Mutating a nanobody against a bacterial UDP-N-acetylglucosamine 2-epimerase domain-containing protein

Target, UDP-N-acetylglucosamine 2-epimerase domain-containing protein: MKRQAILIFSHELTGEQKKELKDKWGVNRIVPMPEDILETWGNVPPEIPSLKGFVRPVLEWLVKVAFPDDVVLVQGDFGATFIVVNFSLKLGLVPVYSTTKRDVTEEAYPGGEVRQNRIFKHQMFRRYEE
Starting nanobody, numbered sequentially like the target: QVQLVESGGGLVQAGGSLRLSCAASGRTSDIVTMGWFRQAPGKEREFVAVVWVAKGATDYAHSVKGRFTISRDNAKNTVYLQMNSLKPEDTAVYYCAVNVLSDDVDLEPYWGQGTQVTVSS

Co-folded model of the target and the binder:
Amino acid sequence: MKRQAILIFSHELTGEQKKELKDKWGVNRIVPMPEDILETWGNVPPEIPSLKGFVRPVLEWLVKVAFPDDVVLVQGDFGATFIVVNFSLKLGLVPVYSTTKRDVTEEAYPGGEVRQNRIFKHQMFRRYEE
Amino acid sequence: QVQLVESGGGLVQAGGSLRLSCAASGRTSDIVTMGWFRQAPGKEREFVAVVWVAKGATDYAHSVKGRFTISRDNAKNTVYLQMNSLKPEDTAVYYCAVNVLSDDVDLEPYWGQGTQVTVSS
Repeated sequence: MKRQAILIFSHELTGEQKKELKDKWGVNRIVPMPEDILETWGNVPPEIPSLKGFVRPVLEWLVKVAFPDDVVLVQGDFGATFIVVNFSLKLGLVPVYSTTKRDVTEEAYPGGEVRQNRIFKHQMFRRYEE
Repeated sequence: QVQLVESGGGLVQAGGSLRLSCAASGRTSDIVTMGWFRQAPGKEREFVAVVWVAKGATDYAHSVKGRFTISRDNAKNTVYLQMNSLKPEDTAVYYCAVNVLSDDVDLEPYWGQGTQVTVSS
């Protein structure tokens, strides 16, 4: 097994995202968060002044599953993301995020109405830089 | 706190071998990585080798890859550095280092006092 992509990310990966991880990043295994870690990551309390104790289980899990040079997709609460990205860099992992581009689609409805739908389409994975 | 005790350094001729040991004691349950750094006189401390405790994965500085091997004894919290095909350029003080996931959710390094390796030509 070579490079993994570890998901600290609350959404399912699209086919396009999986293809990029394989083709551009050399990833051949996707490691999602287990349910308890996902629940923690998806429910960062807005009323606590410090997140370090709250995110510790995420970091404990990360160190148990990661190999050197693994890709880590980190997206979520800004403060929690900052902690996890900095830790990942110190550990020698490669933290990334998905960039998106606005795309406009049109949908025709009965009666002749056309509505424009605005979506954000994945463009690439970009490294968090120091 | 984590305490680190290195052993195994000494004087060896070029082409020879040495094995360094480093035993960790104290709060060892949160050790994430164990490894070796070295510092030659007048130079900055440089990375040599590391092992990741959970999966046993290893990494090496380019200058030692293929000659040095890091390994770990899980039962003893001990990391080893097998150094083969030694060169005078490997002469340095070798430091054991560990990274611990601290209570403050950071990677906190702990260092041994170092052991001298001298390679004569």

Every structure and every binding effect described here is computed; none has been measured.

1. The first mutant carries two substitutions in the nanobody's CDR3 loop, Asn99Leu and Val105Asp. In the starting design, Asn99 has no steady contact with the target, while Val105 packs against the target's Lys52, Arg56 and Leu59. Together the two changes are expected to help, and this mutant becomes the current lead. Asp105 now forms a salt bridge with Arg56 and its side chain hydrogen-bonds to the backbone of Gly53, while still packing on Leu59. Leu99 only grazes Lys90. Nearby, the binder's Asp106 gains packing on Lys90 and Leu101 loses its contact with Glu60. A negative charge beside Arg56 is a plausible source of the gain, though the pair was never split.

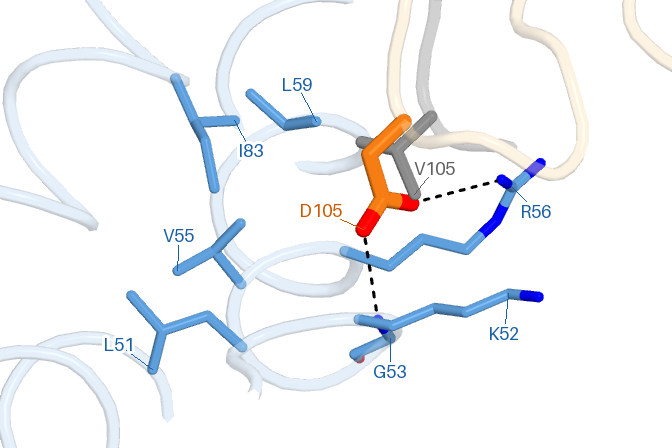
Close-up of Val105Asp, with the old side chain in gray, the new one in orange and target residues, including Lys52, Gly53, Arg56 and Leu59, in blue. The close-ups each come from a single predicted structure, whose polar contacts are dashed; some don't hold up in repeat predictions, and the text doesn't count them.

2. The next mutant changes two CDR3 leucines, Leu99Gly and Leu101Pro. In the current lead, Leu99 makes only a marginal contact with Lys90, whereas Leu101 packs on the target's Arg56 and Phe87. Predicted binding is far weaker, so the lead is kept. The model no longer settles on a reliable placement for either new residue, which leaves no contacts to interpret. Glycine loosens a backbone and proline constrains it, so either could plausibly disturb the loop; the result does not say which matters more.

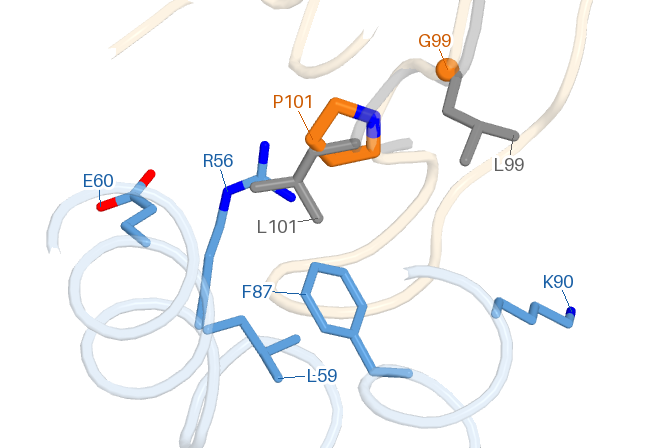
Close-up of Leu101Pro and Leu99Gly, laid onto the earlier design's pose, with target residues Arg56, Leu59, Glu60, Phe87 and Lys90.

3. Leu107Asp is a single substitution near the end of CDR3. Leu107 sits against the target's Phe87, Lys90 and Leu91, a largely hydrophobic surface with one positive charge at hand. The change is expected to hurt badly, and the current lead stands. Asp107 still packs on Phe87, and its backbone hydrogen-bonds to Lys90, but Asp105 loses all its listed contacts with Gly53, Arg56 and Leu59. Small gains elsewhere, with Lys55 reaching the backbone of Ala66 and Leu99 touching Lys90 and Leu91, do not make up for this. The likely reason is that a charged side chain is a poor substitute for leucine beside Phe87 and Leu91.

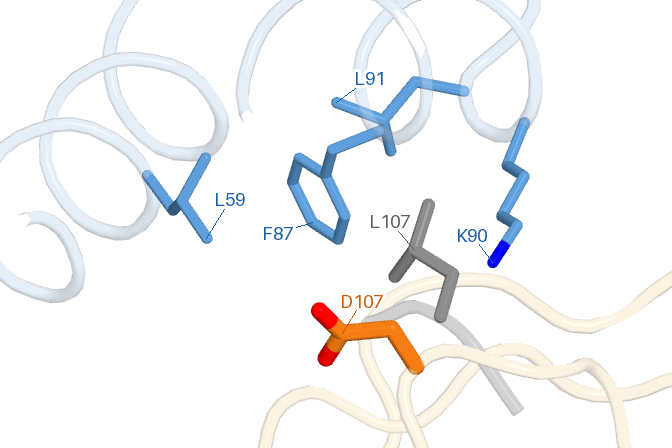
Close-up of Leu107Asp, with target residues Leu59, Phe87, Lys90 and Leu91.

4. Pro109Arg lies further along CDR3, at a position where the proline has no steady contact with the target. Predicted binding is essentially unchanged, and the lead is not replaced. Arg109 finds no steady partner either. A residue facing away from the target can probably change even this much, from a rigid ring to a long charged chain, with little consequence.

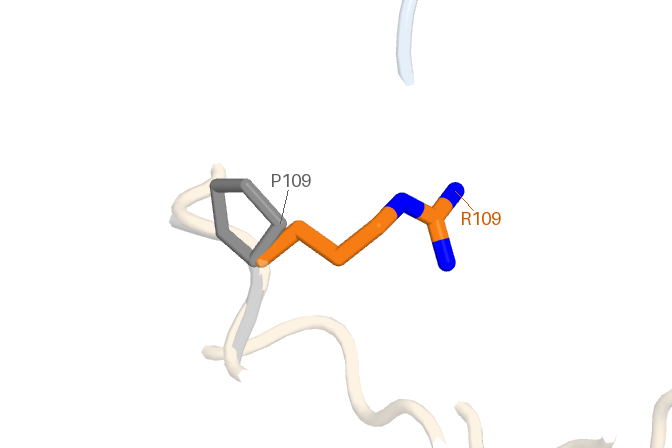
Close-up of Pro109Arg; no target residue is close enough to be drawn.

5. This mutant combines Ala54Leu in CDR2 with Leu107Phe in CDR3. Ala54 packs on the target's Lys64, and Leu107 on Phe87, Lys90 and Leu91. The pair is predicted to bind much more weakly, and the current lead survives. Neither new side chain is placed with confidence, so the contacts offer no explanation. Both substitutions add bulk, and crowding is one possibility, but the two effects cannot be separated.

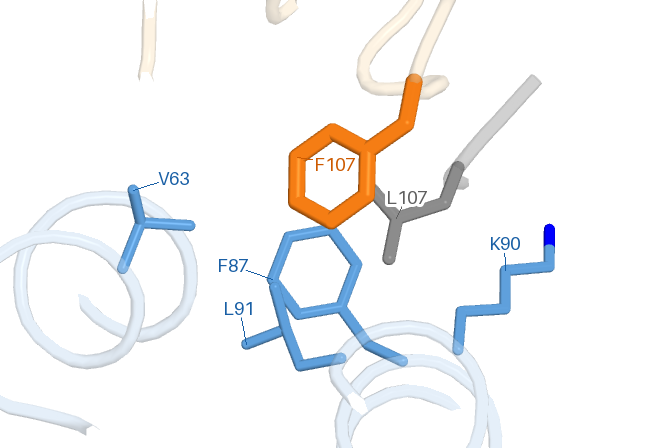
Close-up of Leu107Phe, with target residues Val63, Phe87, Lys90 and Leu91.

6. Leu101Phe returns to the middle of CDR3, where Leu101 packs on the target's Arg56 and Phe87. This substitution alone is expected to help, and the mutant becomes the current lead. Phe101 keeps both of those contacts and adds Leu59, Glu60 and Val63, while the neighbouring Asp106 picks up a hydrogen bond to Asn86. The larger aromatic ring probably covers more of the hydrophobic surface than leucine could.

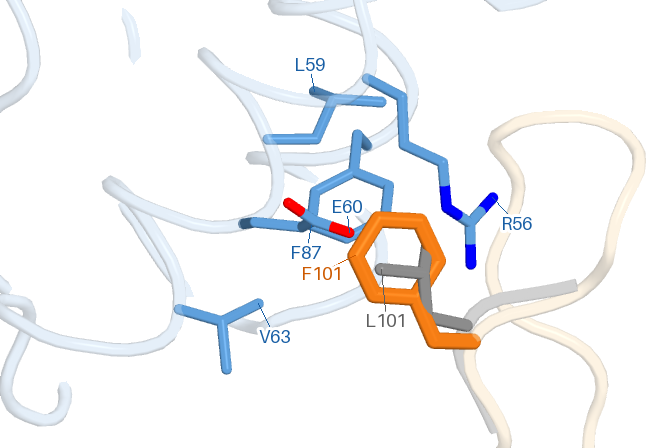
Close-up of Leu101Phe, with target residues Arg56, Leu59, Glu60, Val63 and Phe87.

7. Asp59His in CDR2 is paired with Asp106Asn in CDR3. Asp59 packs on the target's Pro68; Asp106 forms a salt bridge with Lys90, packs on it, and hydrogen-bonds to Asn86. Predicted binding is weaker, and the mutant is set aside. His59 still rests on Pro68, but Asn106 retains only a hydrogen bond to Lys90, and the salt bridge between the binder's Asp104 and the target's Lys52 also disappears. Losing the negative charge opposite Lys90 probably contributes, although the histidine cannot be cleared of blame.

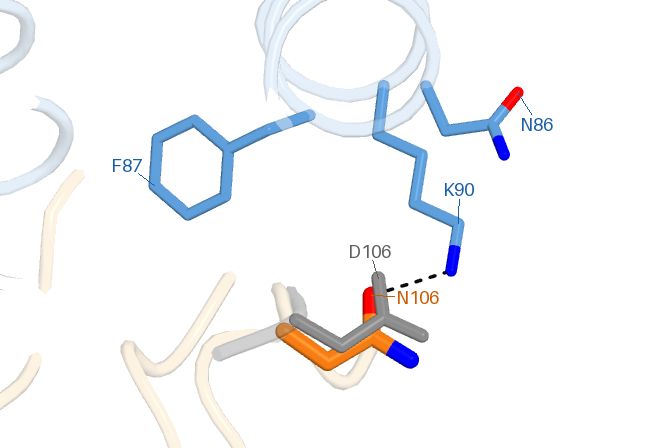
Close-up of Asp106Asn, with target residues Asn86, Phe87 and Lys90.

8. Lys55Met in CDR2 comes with Phe101Asn in CDR3. Lys55 packs on the target's Val65 and Phe67, and Phe101 covers Arg56, Leu59, Glu60, Val63 and Phe87. The double mutant is expected to bind far less well, leaving the current lead in place. No dependable pose emerges for either residue. Asparagine is smaller and more polar than phenylalanine, a likely handicap among Leu59, Val63 and Phe87, but the methionine's share is unknown.

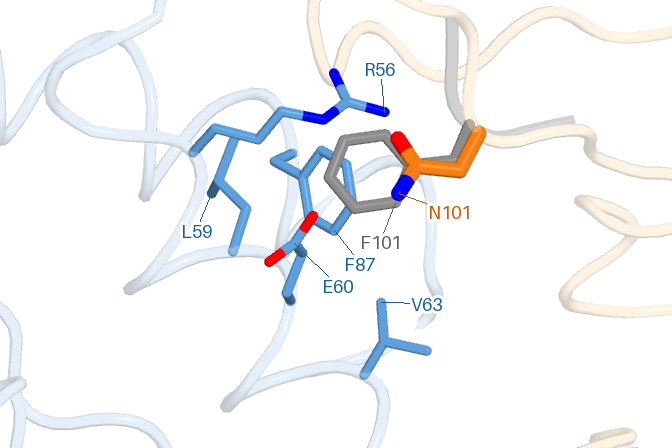
Close-up of Phe101Asn, laid onto the earlier design's pose, with target residues Arg56, Leu59, Glu60, Val63 and Phe87.

9. Phe101Tyr, made alone, adds a single hydroxyl group to the ring that packs on the target's Arg56, Leu59, Glu60, Val63 and Phe87. For so small an edit the predicted loss is large, and the lead does not change. Tyr101 keeps only Arg56 and Phe87. In CDR2, Lys55 trades its packing on Val65 for a hydrogen bond to that residue's backbone. The extra polar group is probably unwelcome where the ring had been resting on hydrophobic side chains.

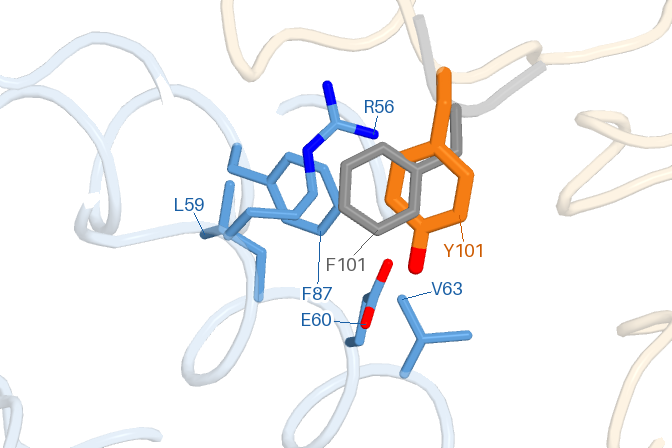
Close-up of Phe101Tyr, with target residues Arg56, Leu59, Glu60, Val63 and Phe87.

10. Two CDR3 substitutions come together here, Phe101Trp and Asp106Val. Phe101 has the same five partners as before, and Asp106 holds Lys90 through a salt bridge and packing, and Asn86 through a hydrogen bond. Binding is predicted to be much weaker, so the current lead remains. Trp101 actually preserves all five contacts, whereas Val106 has no steady contact at all. Asp105 loses its packing on Leu59, even as Lys55 gains hydrogen bonds to the backbones of Lys64 and Ala66 and the backbone of Leu107 gains one to Lys90. The lost charge at 106 is the more visible deficit, but tryptophan's extra size may also cost something.

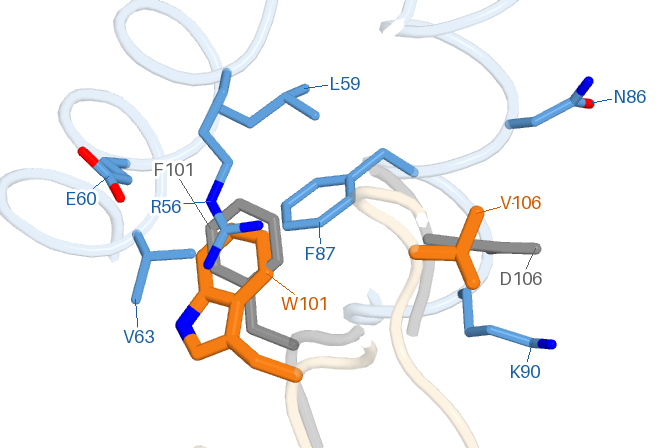
Close-up of Phe101Trp and Asp106Val, with target residues Arg56, Leu59, Glu60, Val63, Asn86, Phe87 and Lys90.

11. Thr33Met is a lone substitution in CDR1, where Thr33 makes only slight contact with the target's Leu91. It is expected to hurt, and the lead is retained. Met33 does pack on Leu91, yet other contacts fall away: Trp52 with Ala66, Asp59 with Pro68, and the hydrogen bond from Asp106 to Asn86. The longer side chain may gain its own contact by disturbing its neighbours.

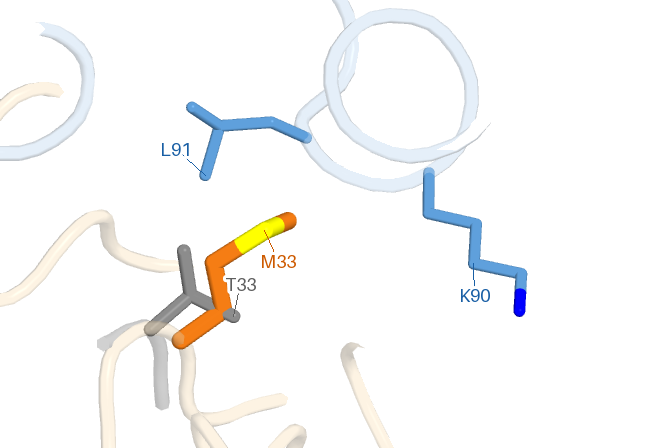
Close-up of Thr33Met, with target residues Lys90 and Leu91.

12. Lys55His in CDR2 is combined with Phe101Met in CDR3. Lys55 packs on the target's Val65 and Phe67, and Phe101 on its usual five residues. Predicted binding is about level with the current lead, which is kept. His55 hydrogen-bonds to the backbone of Ala66 and stays on Phe67; Met101 holds every phenylalanine contact except Val63. Methionine is large and hydrophobic enough to be a reasonable stand-in, though a gain at one position could be hiding a loss at the other.

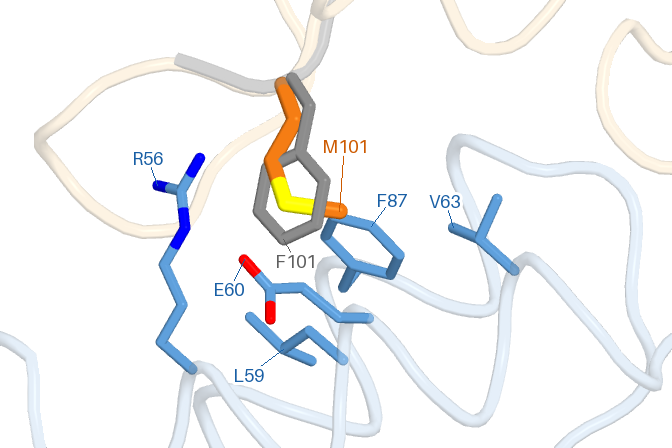
Close-up of Phe101Met, with target residues Arg56, Leu59, Glu60, Val63 and Phe87.

13. Thr58Val changes a CDR2 residue that comes only marginally near the target's Pro68. The outcome is no real change in predicted binding, and the lead carries on as it was. Val58 has no steady contact with the target. Since threonine and valine are similar in size and so little contact was at stake, the flat result is unsurprising.

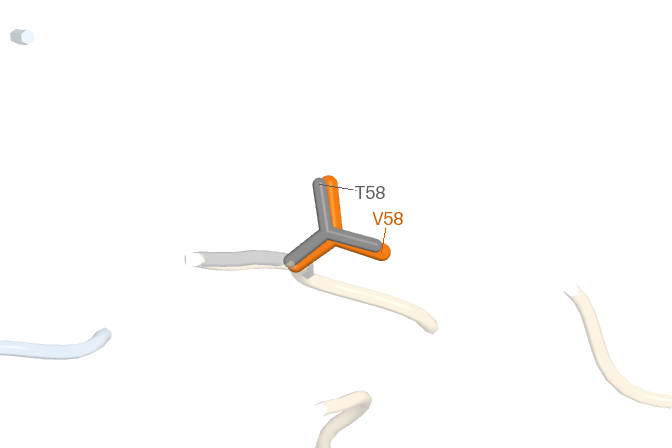
Close-up of Thr58Val; no target residue is close enough to be drawn.

14. Phe101Tyr appears again, this time with Leu107Pro, also in CDR3. Phe101 packs on Arg56, Leu59, Glu60, Val63 and Phe87 of the target, and Leu107 on Phe87, Lys90 and Leu91. The mutant is predicted to bind far more weakly, and the current lead holds. Neither residue can be placed reliably. The tyrosine alone already brought a large predicted loss in this same background, so it probably accounts for much of this one; what the proline adds cannot be read.

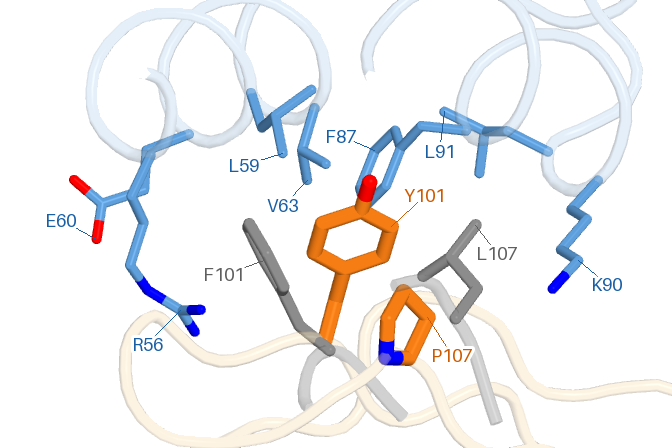
Close-up of Phe101Tyr and Leu107Pro, laid onto the earlier design's pose, with target residues Arg56, Leu59, Glu60, Val63, Phe87, Lys90 and Leu91.

15. Both substitutions in this mutant are in CDR2: Lys55Asn and Asp59Val. Lys55 packs on the target's Val65 and Phe67, and Asp59 on Pro68. Predicted binding is stronger, and the mutant takes over as the current lead. The side chain of Asn55 hydrogen-bonds to the backbone of Ala66 and still packs on Phe67, giving up Val65. Val59 stays on Pro68. A hydrophobic side chain plausibly suits that proline better than a charged one, but the benefit belongs to the pair.

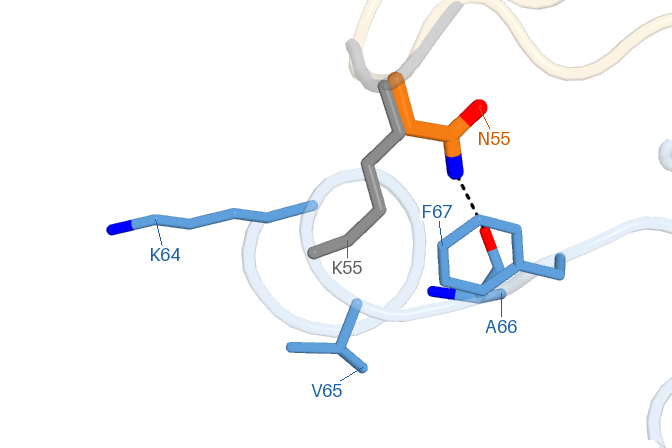
Close-up of Lys55Asn, with target residues Lys64, Val65, Ala66 and Phe67.

16. Trp52Ile and Val59Tyr also fall in CDR2. Trp52 spreads over the target's Ala66, Phe67, Pro68, Leu91 and Leu93, and Val59 packs on Pro68. The pair is expected to hurt severely, and the current lead is unchanged. Ile52 touches only Pro68, and Ala57 loses its own packing there, while Tyr59 keeps the valine's contact. Isoleucine is probably too small to cover what the tryptophan covered, though tyrosine may share in the loss.

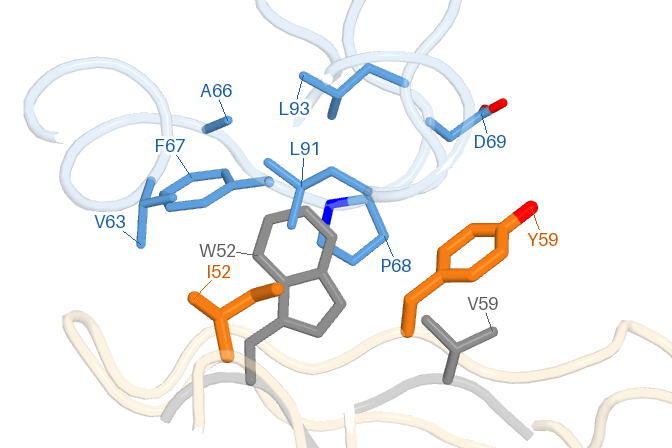
Close-up of Trp52Ile and Val59Tyr, with target residues including Ala66, Phe67, Pro68, Leu91 and Leu93.

17. Asn55Asp in CDR2 is joined by Asp106Glu in CDR3. Asn55 hydrogen-bonds to the backbone of Ala66 and packs on Phe67; Asp106 pairs with Lys90 and hydrogen-bonds to Asn86. Predicted binding drops sharply, and the lead is not replaced. The model gives no trustworthy position for either new residue. One substitution adds a charge and the other lengthens a charged side chain, so either may upset a close fit, and nothing here separates them.

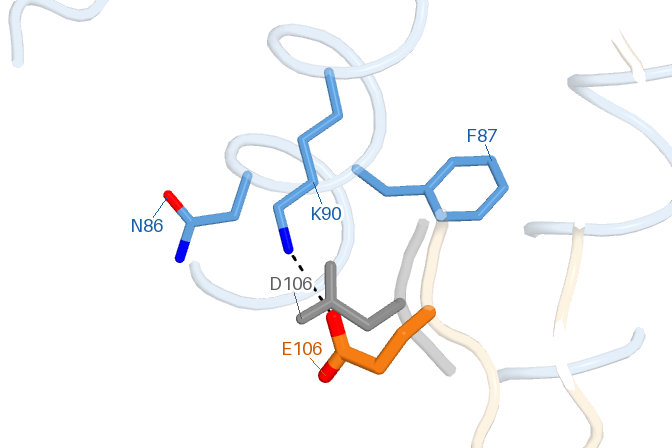
Close-up of Asp106Glu, with target residues Asn86, Phe87 and Lys90.

The best design overall is therefore the mutant from paragraph 15. It differs from the starting nanobody by Lys55Asn, Asp59Val, Asn99Leu, Leu101Phe and Val105Asp, and is predicted to bind far more strongly.

Final nanobody: QVQLVESGGGLVQAGGSLRLSCAASGRTSDIVTMGWFRQAPGKEREFVAVVWVANGATVYAHSVKGRFTISRDNAKNTVYLQMNSLKPEDTAVYYCAVLVFSDDDDLEPYWGQGTQVTVSS

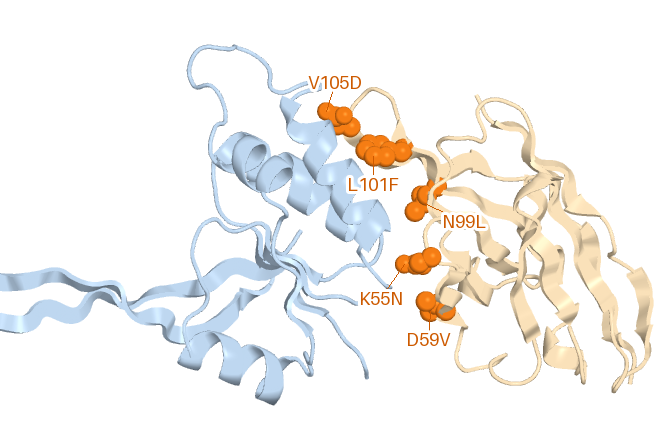
The whole final complex, with the target in pale blue, the binder in pale orange and the side chains that differ from the start as orange spheres.

What the predictions favor on this target is a hydrophobic core flanked by well-placed negative charges. Position 101 of the binder is the clearest case. It faces Arg56, Leu59, Glu60, Val63 and Phe87 and favors phenylalanine, with leucine weaker and methionine apparently tolerated alongside Lys55His. Tyrosine is strongly disfavored even alone; asparagine, proline and tryptophan appear only in losing pairs. Position 107, against Phe87, Lys90 and Leu91, favors leucine. Aspartate fails there by itself, while phenylalanine and proline fail only in company.

In CDR2, Trp52 offers broad cover over Ala66, Phe67, Pro68, Leu91 and Leu93, and the one attempt to shrink it went badly, though alongside another change. Position 55 seems to suit a side chain that can reach the backbone of Ala66 while resting on Phe67, as asparagine does; methionine and aspartate there belong to failed pairs. Valine at 59 is a reasonable partner for Pro68, with its own contribution unproven.

The target's positive charges call for acids: Asp104 facing Lys52, Asp105 facing Arg56, and Asp106 facing Lys90 and Asn86. At 106, asparagine, valine and glutamate all coincide with predicted losses, always with a second substitution present, so keeping aspartate is the cautious choice. In CDR1, Thr33 is better left small than enlarged to methionine. Positions 58 and 109 look permissive, and offer little to gain from the changes tried. Above all, avoid putting polar or charged groups against the hydrophobic surface around Phe87, and avoid judging a substitution by its own contacts alone, since a new contact can come at the expense of its neighbours.